# Fitting a helical minibinder to a Flavobacteriaceae protein

The surface this binder covers runs across several hydrophobic loops, the neighbouring strands and a short helix of its target, a carboxypeptidase-like regulatory domain-containing protein from Flavobacteriaceae. All structures and binding outcomes here come from computation, not experiment.

Target sequence: MQNIFLLVVLVFSLSLYSQNKGVIKGNIIDLEANGEPMLFANVQIKNTDWATQTNFNGNFELSGIEVGEYVLEVNFLGYETLEVPVNVTEDQITRVDKGMTAKTLSMVELTQKNSKAVTTAVASIEKEE

Starting binder: MSEQEEAEEIEKEIKEVYDKLKEVKKKNPEFSAILDQQEDMLSLMLDYIKEAKKSGSAELLEAVKIIKSAFEGKIKPQIEKLIKLIEQ

Backbone model:
């Protein structure tokens, strides 16, 4: 019994010291264009500077995300913003595969997009085959 | 039209819109965030096209065709609408 207790405490302690990180991956398609890939869409964790862009196949990856609950935002000019609740768990891949629909760009929509806009530091140039 | 000529043509079209965005941003600095986002996207497209022209790689030239389709089909029209809203 004592050895089992020490093992349980040790395992629990290791979990507390871990820098628990996960990954969000996914694919974004253009529902206005028969499911063509949505390339160069902005993918951001809401209220953070963690951002990327979709590539030529509509794929994206956000790595090194601390465990927790977030809202993933996907933006493309002239399309309705996607907001997707995600739960990032330790050493797991959370997938987000969604289609985007057009939304008429108005001054209200422009103002909202402008207030949320961030630029990505790096965009993927690799094309998935 | 050759693949080289097609790449030069789309590069010119993208550059014209890119330069327009910079002009609009200068006159409308309150919209800099969304305009910067569009400029960065177009700059990335221009970088891909420059590399494709330089290397002649079939893989990169295929990427130029994809860029052209997306730019002409959805990106340029939406940027033009954005500019009209800002300048009204």
């Amino acid at each position: 019994m004592q050895n089992i207790f020490l093992l349980v405490v040790l395992v629990f302690s290791l979990s507390l010291y871990s820098q628990n990180k996960g990954v969000i991956k996914g694919n974004i398609i253009d529902l206005e264009a028969n499911g063509e890939p949505m390339l160069f869409a902005n993918v951001q964790i809401k209220n953070t500077d963690w951002a990327t862009q979709t590539n030529f196949n509509g794929n994206f990856e956000l790595s090194g995300i601390e465990v927790g609950e977030y809202v993933l935002e996907v933006n493309f000019l002239g399309y309705e913003t996607l907001e997707v609740p995600v739960n990032v768990t330790e050493d797991q891949i959370t997938r987000v595969d969604k289609g985007m629909t057009a939304k008429t760009l108005s001054m209200v929509e422009l103002t909202q997009k402008n207030s949320k806009a961030v630029t990505t530091a790096v965009a993927s140039i690799e094309k998935e085959e | 039209m050759s693949e080289q000529e097609e790449a030069e043509e789309i590069e010119k079209e993208i550059k014209e819109v890119y330069d327009k965005l910079k002009e609009v941003k200068k006159k409308n600095p309150e919209f800099s965030a969304i305009l910067d986002q569009q400029e960065d996207m177009l700059s990335l497209m221009l970088d891909y096209i420059k590399e494709a022209k330089k290397s002649g790689s079939a893989e990169l030239l295929e990427a130029v065709k994809i860029i052209k389709s997306a730019f002409e089909g959805k990106i340029k029209p939406q940027i033009e609408k954005l500019i009209k809203l800002i300048e009204q």

The binder's second and third helices, and the loop before the second, face the target. Each variant makes replacements in the template, the best binder so far, and is compared with it.

## 1. Binder positions 34, 59 and 74

True or false: I34→V, E59→K and K74→I would boost the binder's affinity.

False; predicted affinity falls steeply, and no reliable pose emerges. In the template, I34 rests on the target's L110, K113 and N114, K74 forms a salt bridge with target D30, and E59 makes no steady contact. Valine shortens the first side chain and isoleucine cannot pair with aspartate, so either could be responsible.

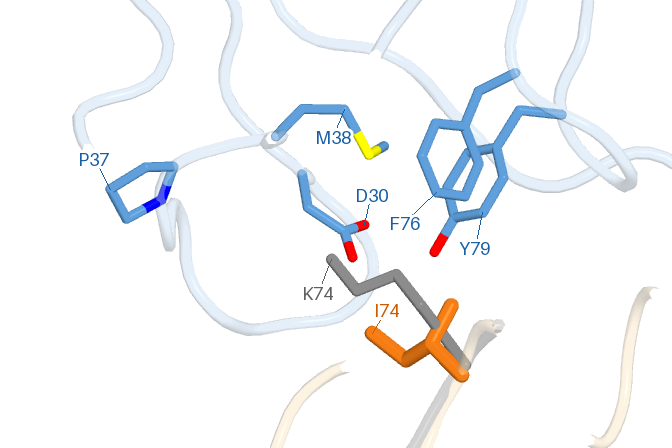
K74→I is laid onto the template's pose, old side chain gray and new orange, with target D30, F76 and Y79 in blue. Only one of the repeated predictions is pictured each time, with dashes for its possible hydrogen bonds; the text counts only contacts that most of the models share.

## 2. Binder positions 34, 37 and 85

How do I34→N, Q37→M and L85→Y rate as a modification?

Very harmful to binding, most likely; the model cannot place this variant with confidence. Asparagine puts a polar amide where I34 meets target L110, and tyrosine may crowd L85's site on target L105 and S106. Q37 only grazes target A117.

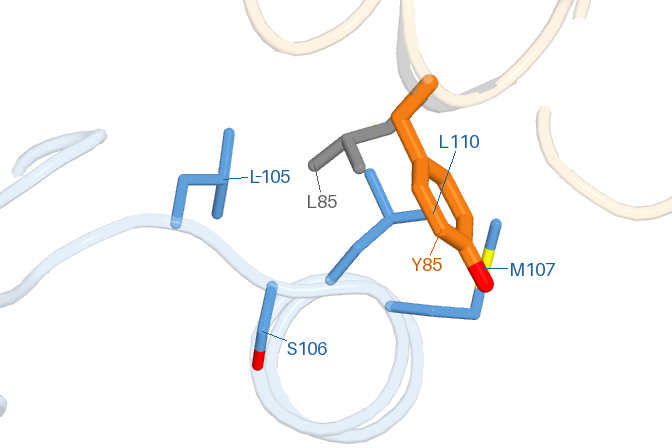
L85→Y is laid onto the template's pose near target L105, S106 and L110.

## 3. Binder positions 14, 63 and 66

Would I14→V, A63→R and I66→M strengthen the binder's grip?

Yes, predicted binding strengthens, and this variant becomes the template. The partners stay the same: position 63 packs on target F56, position 66 on target L39 and F56, and position 14 on no target residue. Arginine's long stem and methionine's flexibility may fit the aromatic ring better, though neither is tested alone.

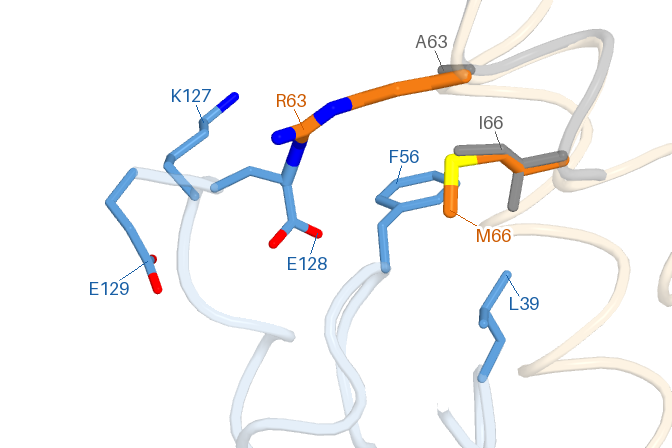
I66→M and A63→R appear with target L39 and F56.

## 4. Binder positions 41, 44 and 88

Are M41→F, L44→M and Q88→F likely to strengthen binding?

No, they are expected to weaken it greatly, leaving no dependable pose. In the template, M41 lies against target F40, L44 meets target I125, and Q88 skims target M107. A rigid ring may fit beside F40 less easily than methionine does.

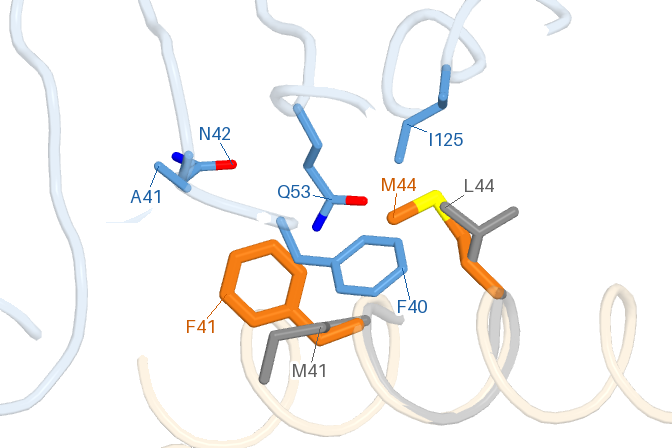
L44→M and M41→F are laid onto the template's pose by target F40, Q53 and I125.

## 5. Binder positions 48, 74 and 78

Does combining Y48→F, K74→L and Q78→H raise binding?

It doesn't; predicted binding drops sharply and the pose becomes uncertain. Y48, which leans on target F56, loses its hydroxyl, while histidine brings a ring to Q78's place on target L77 and G78. Leucine also removes the charge that pairs with target D30, a suspect shared with variant 1.

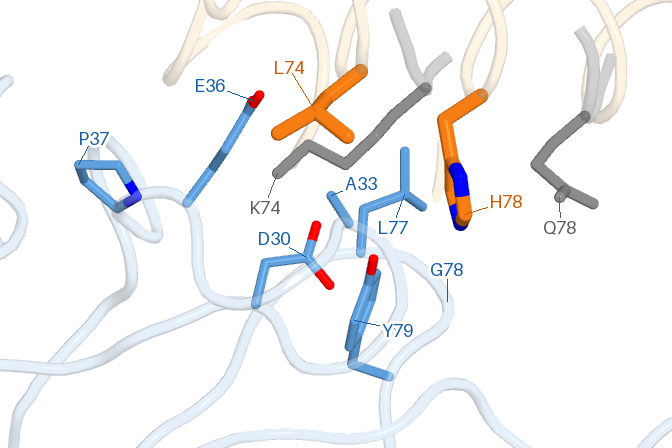
K74→L and Q78→H are drawn with target D30, L77, G78 and Y79.

## 6. Binder positions 63, 66 and 70

True or false: R63→L, M66→E and A70→M would boost affinity.

False; computed affinity goes far down, and the binder finds no convincing placement. Glutamate brings a charge to M66's hydrophobic site between target L39 and F56, which is probably costly. R63 on target F56 and A70 near target L39 change too, so the cause stays open.

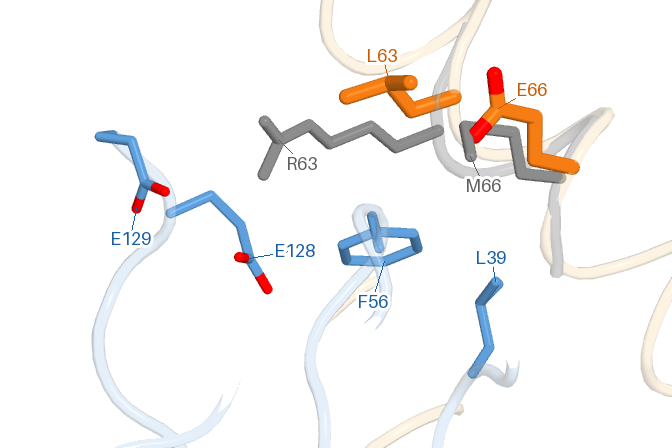
R63→L and M66→E are laid onto the template's pose beside target L39 and F56.

## 7. Binder positions 48, 66 and 86

How do Y48→F, M66→N and I86→K rate?

Most likely very harmful to binding, with no trustworthy pose. Besides trimming Y48 beside target F56, the variant makes two hydrophobic contacts polar: M66 on target L39 and F56, and I86 on target L110. Burying an amide or a charge without a partner usually costs energy.

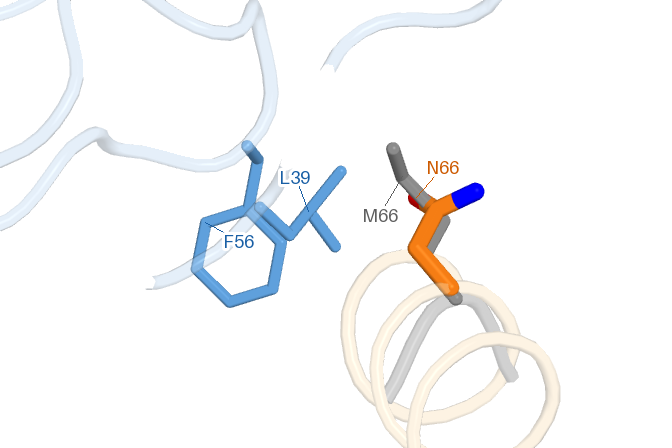
M66→N is laid onto the template's pose next to target L39 and F56.

## 8. Binder positions 40, 60 and 78

Would D40→N, L60→A and Q78→N tighten the grip?

Yes, the modelled grip tightens, and all three carry forward into the new template. Where Q78 packs on target L77 and G78, the shorter N78 keeps the L77 contact and hydrogen-bonds to its backbone. That bond plausibly helps, although binder positions 40 and 60, with no steady target contact, could act indirectly. Binder I67 loses touch with target F40.

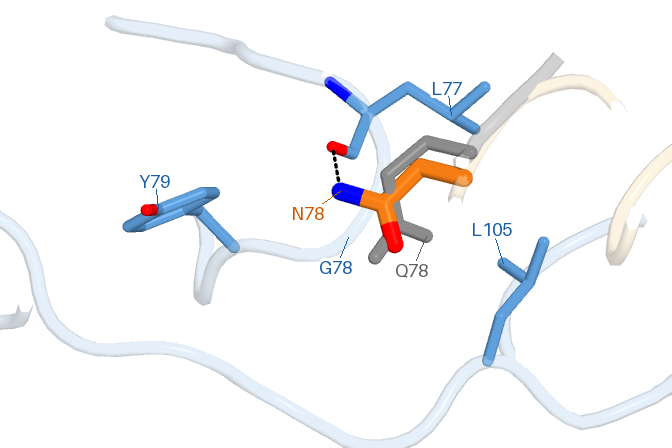
Q78→N is shown with target L77, G78 and Y79.

## 9. Binder positions 78, 81 and 85

Are N78→E, K81→T and L85→E likely to strengthen binding?

No, they probably weaken it severely. E78 still touches target L77 but lacks the hydrogen bond, as expected of a carboxylate with no hydrogen to donate. T81 loses a faint contact with target L105, and E85 leaves target L105 and S106. The pose shifts, loosening binder E30, F31 and I34 from the target helix.

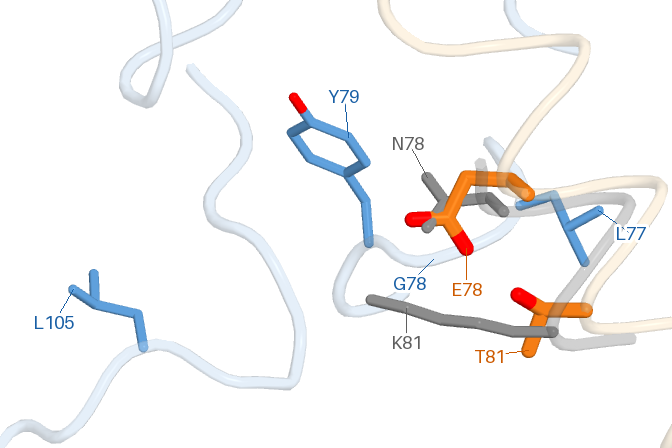
N78→E and K81→T appear near target L77 and L105.

## 10. Binder positions 37, 48 and 70

Do Q37→R, Y48→F and A70→L raise binding?

They don't; they lower it greatly in the prediction. R37 merely brushes the target, F48 keeps the contact with target F56, and L70 packs on target L39, which alanine hardly reaches. However, the binder shifts and its I34 leaves target L110 and K113, a loss that may outweigh the added packing.

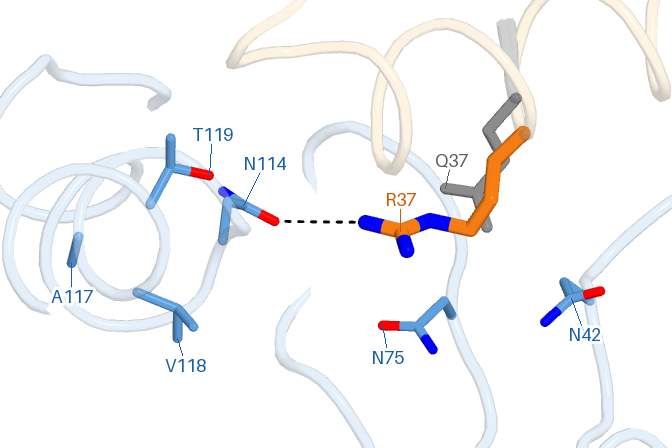
Q37→R is drawn among target N42, N75, N114 and A117.

## 11. Binder positions 31, 40 and 82

True or false: F31→M, N40→S and L82→F would boost affinity.

False; predicted affinity goes down. Position 31 moves from target L110 to A117, and position 40 stays out of contact. L82 spans target L77, L105 and L110, whereas F82 keeps only L77, suggesting that leucine's shape suits this cluster better. The pose shifts, and binder I34 also loses target L110 and K113.

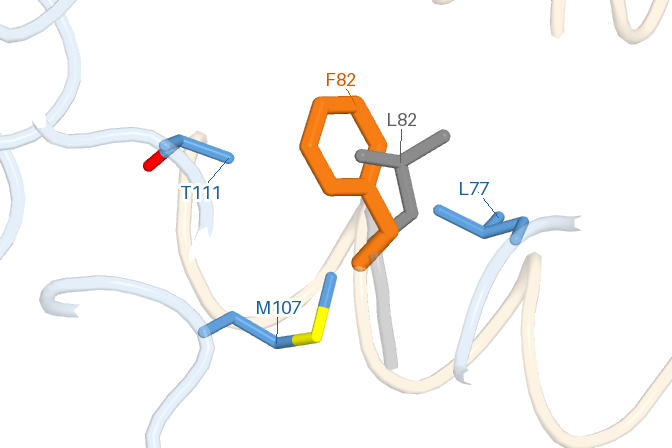
L82→F is shown by target L77 and M107, with the old binder laid onto the new pose.

## 12. Binder positions 33, 41 and 81

How do A33→M, M41→Y and K81→E rate?

Strongly harmful to binding, according to the prediction. Yet M33 keeps the contact with target A117, Y41 adds a hydrogen bond to the backbone of target F40, and E81 packs on target L105. Binder I34 does lose target K113, but the contacts hardly explain so large a fall.

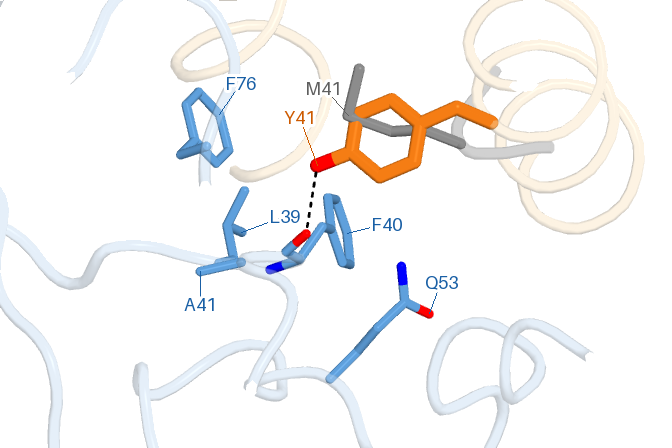
M41→Y appears with target L39, F40 and F76.

## 13. Binder positions 36, 70 and 85

Would D36→Q, A70→D and L85→M strengthen the grip?

No, the computed grip is much weaker. M85 extends leucine's contacts to target M107 and L110, while Q36 stays clear of the target. D70 sets a charge near the nonpolar target P37 and L39, and binder I34 stops packing on the target helix; either may account for the decline.

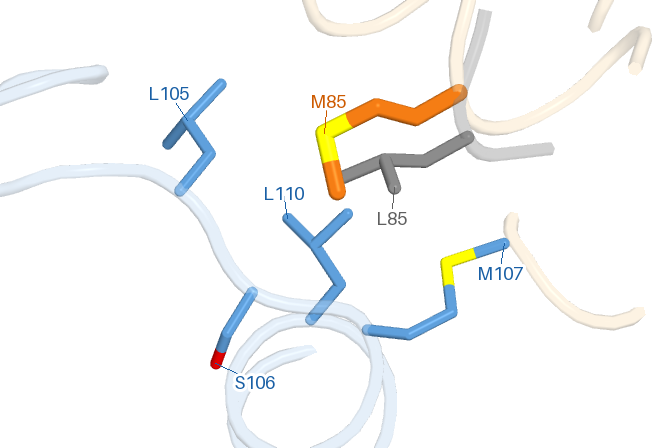
L85→M is drawn against target L105, S106, M107 and L110.

## 14. Binder positions 33, 36 and 41

Are A33→E, D36→A and M41→F likely to strengthen binding?

No, they probably weaken it a great deal. F41 reaches target F76 as well as F40, but E33 gives up target A117, and A36 makes no contact. Elsewhere, binder I34 loses target K113 and its backbone hydrogen bond to target N114, and binder L82 leaves target L105. The local gain seems not to repay those losses.

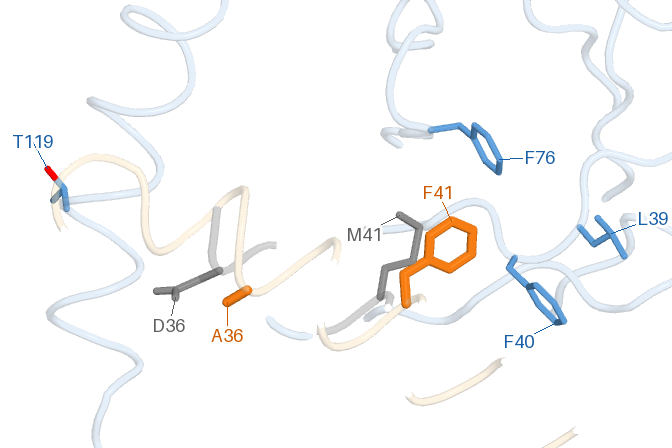
M41→F and D36→A are shown with target F40, F76 and T119.

## 15. Binder positions 33, 45 and 66

Do A33→S, M45→Y and M66→L raise binding?

They don't; predicted binding is far lower. S33 trades target A117 for V118 and a backbone hydrogen bond with target N114, and Y45 stays on target F40. L66 keeps target F56 but loses L39, hinting that this site needs the right shape as well as hydrophobicity.

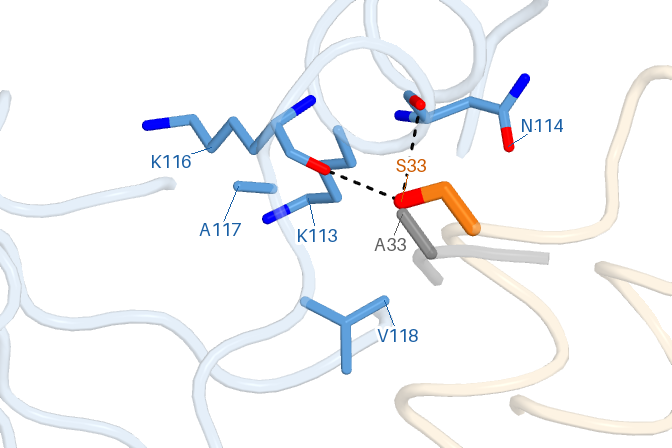
A33→S appears beside target N114, A117 and V118.

## 16. Binder positions 33, 38 and 88

True or false: A33→F, Q38→V and Q88→V would boost affinity.

False; modelled affinity declines. F33 adds target N114 to its contact with A117, V38 stays on target L77, and V88 drops a marginal contact. Binder I34 no longer packs on target K113 or N114, perhaps displaced by the neighbouring ring, and binder L82 loses target L105.

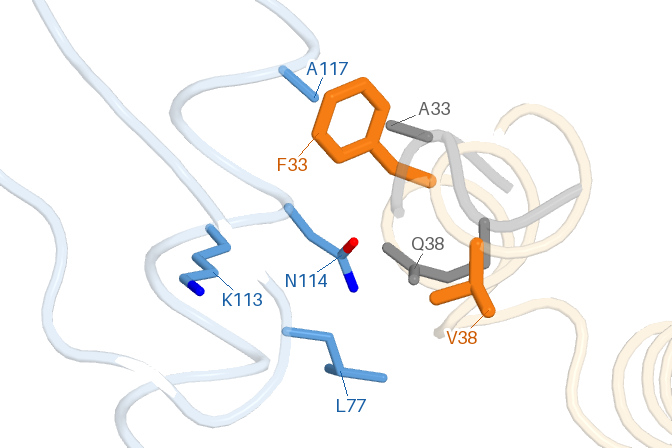
A33→F and Q38→V are drawn with target L77, N114 and A117.

## 17. Binder positions 44, 66 and 74

How do L44→H, M66→V and K74→V rate?

Most likely very harmful to binding; no pose is credible. L44 barely reaches target Q53 in this template, so the valines are likelier causes. One shortens M66 at target L39 and F56. The other removes K74's salt bridge to target D30 and the long stem that lies on target F76 and Y79.

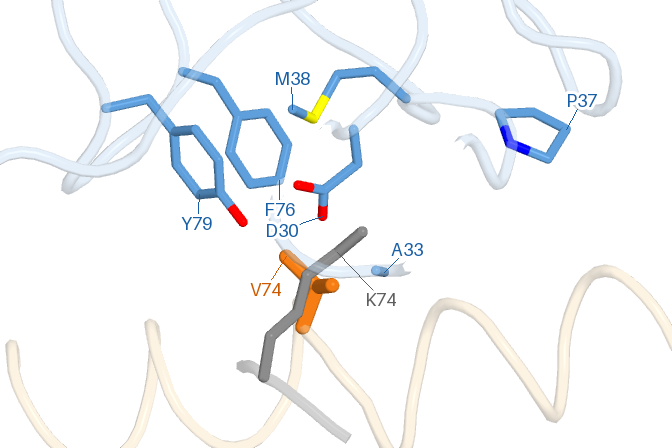
K74→V is shown with target D30, F76 and Y79.

## 18. Binder positions 38, 41 and 48

Would Q38→K, M41→Y and Y48→R strengthen the grip?

No, the predicted grip weakens drastically and the placement is unresolved. Positive charges replace Q38 on target L77 and Y48 on target F56, both hydrophobic partners. Y41 on target F40 still allows a pose in variant 12, so the charges may be the added burden here.

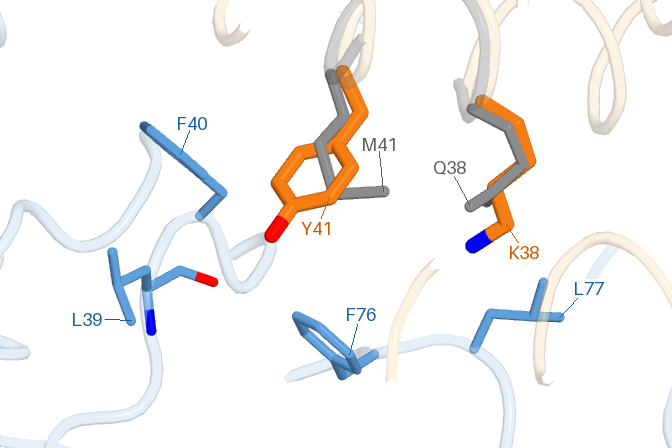
M41→Y and Q38→K are laid onto the template's pose near target F40, F76 and L77.

## The resulting binder

Variant 8 is the best overall, with a confidently modelled interface and far better predicted binding than the start. It carries I14→V, D40→N, L60→A, A63→R, I66→M and Q78→N.

Final binder: MSEQEEAEEIEKEVKEVYDKLKEVKKKNPEFSAILDQQENMLSLMLDYIKEAKKSGSAEALERVKMIKSAFEGKIKPNIEKLIKLIEQ

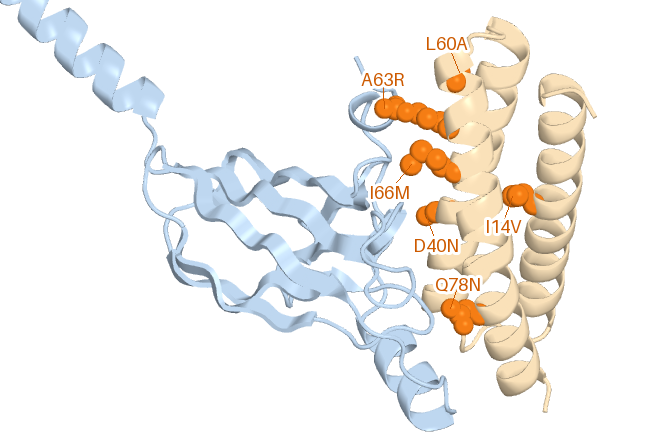
The final complex shows the target in pale blue, the binder in pale orange and the side chains changed from the start as orange spheres.

## What does this target want from a binder?

Replacements always come in groups, so single-position preferences are inferences. The predictions favor hydrophobic cover for the target's exposed rings: binder M41 and M45 on F40, binder Y48, M66, I67 and the long side chain of R63 on F56, and binder I75 on F76. They favor two polar anchors, a lysine at 74 paired with target D30 and an asparagine at 78 bonded to the backbone of target L77.

Around the target helix, they favor binder F31 and I34 on L110, a small alanine at 33, and leucines at 82 and 85 against target L105. Binder I34 loses packing in most weaker variants that retain a pose, so it is worth watching even when a replacement lies far away.

The predictions disfavor variants with an uncharged residue at 74, a polar or shorter one at 66, an aromatic ring at 41, or acids at 70 and 85. An extra contact at one position is a poor guide if the rest of the interface loosens.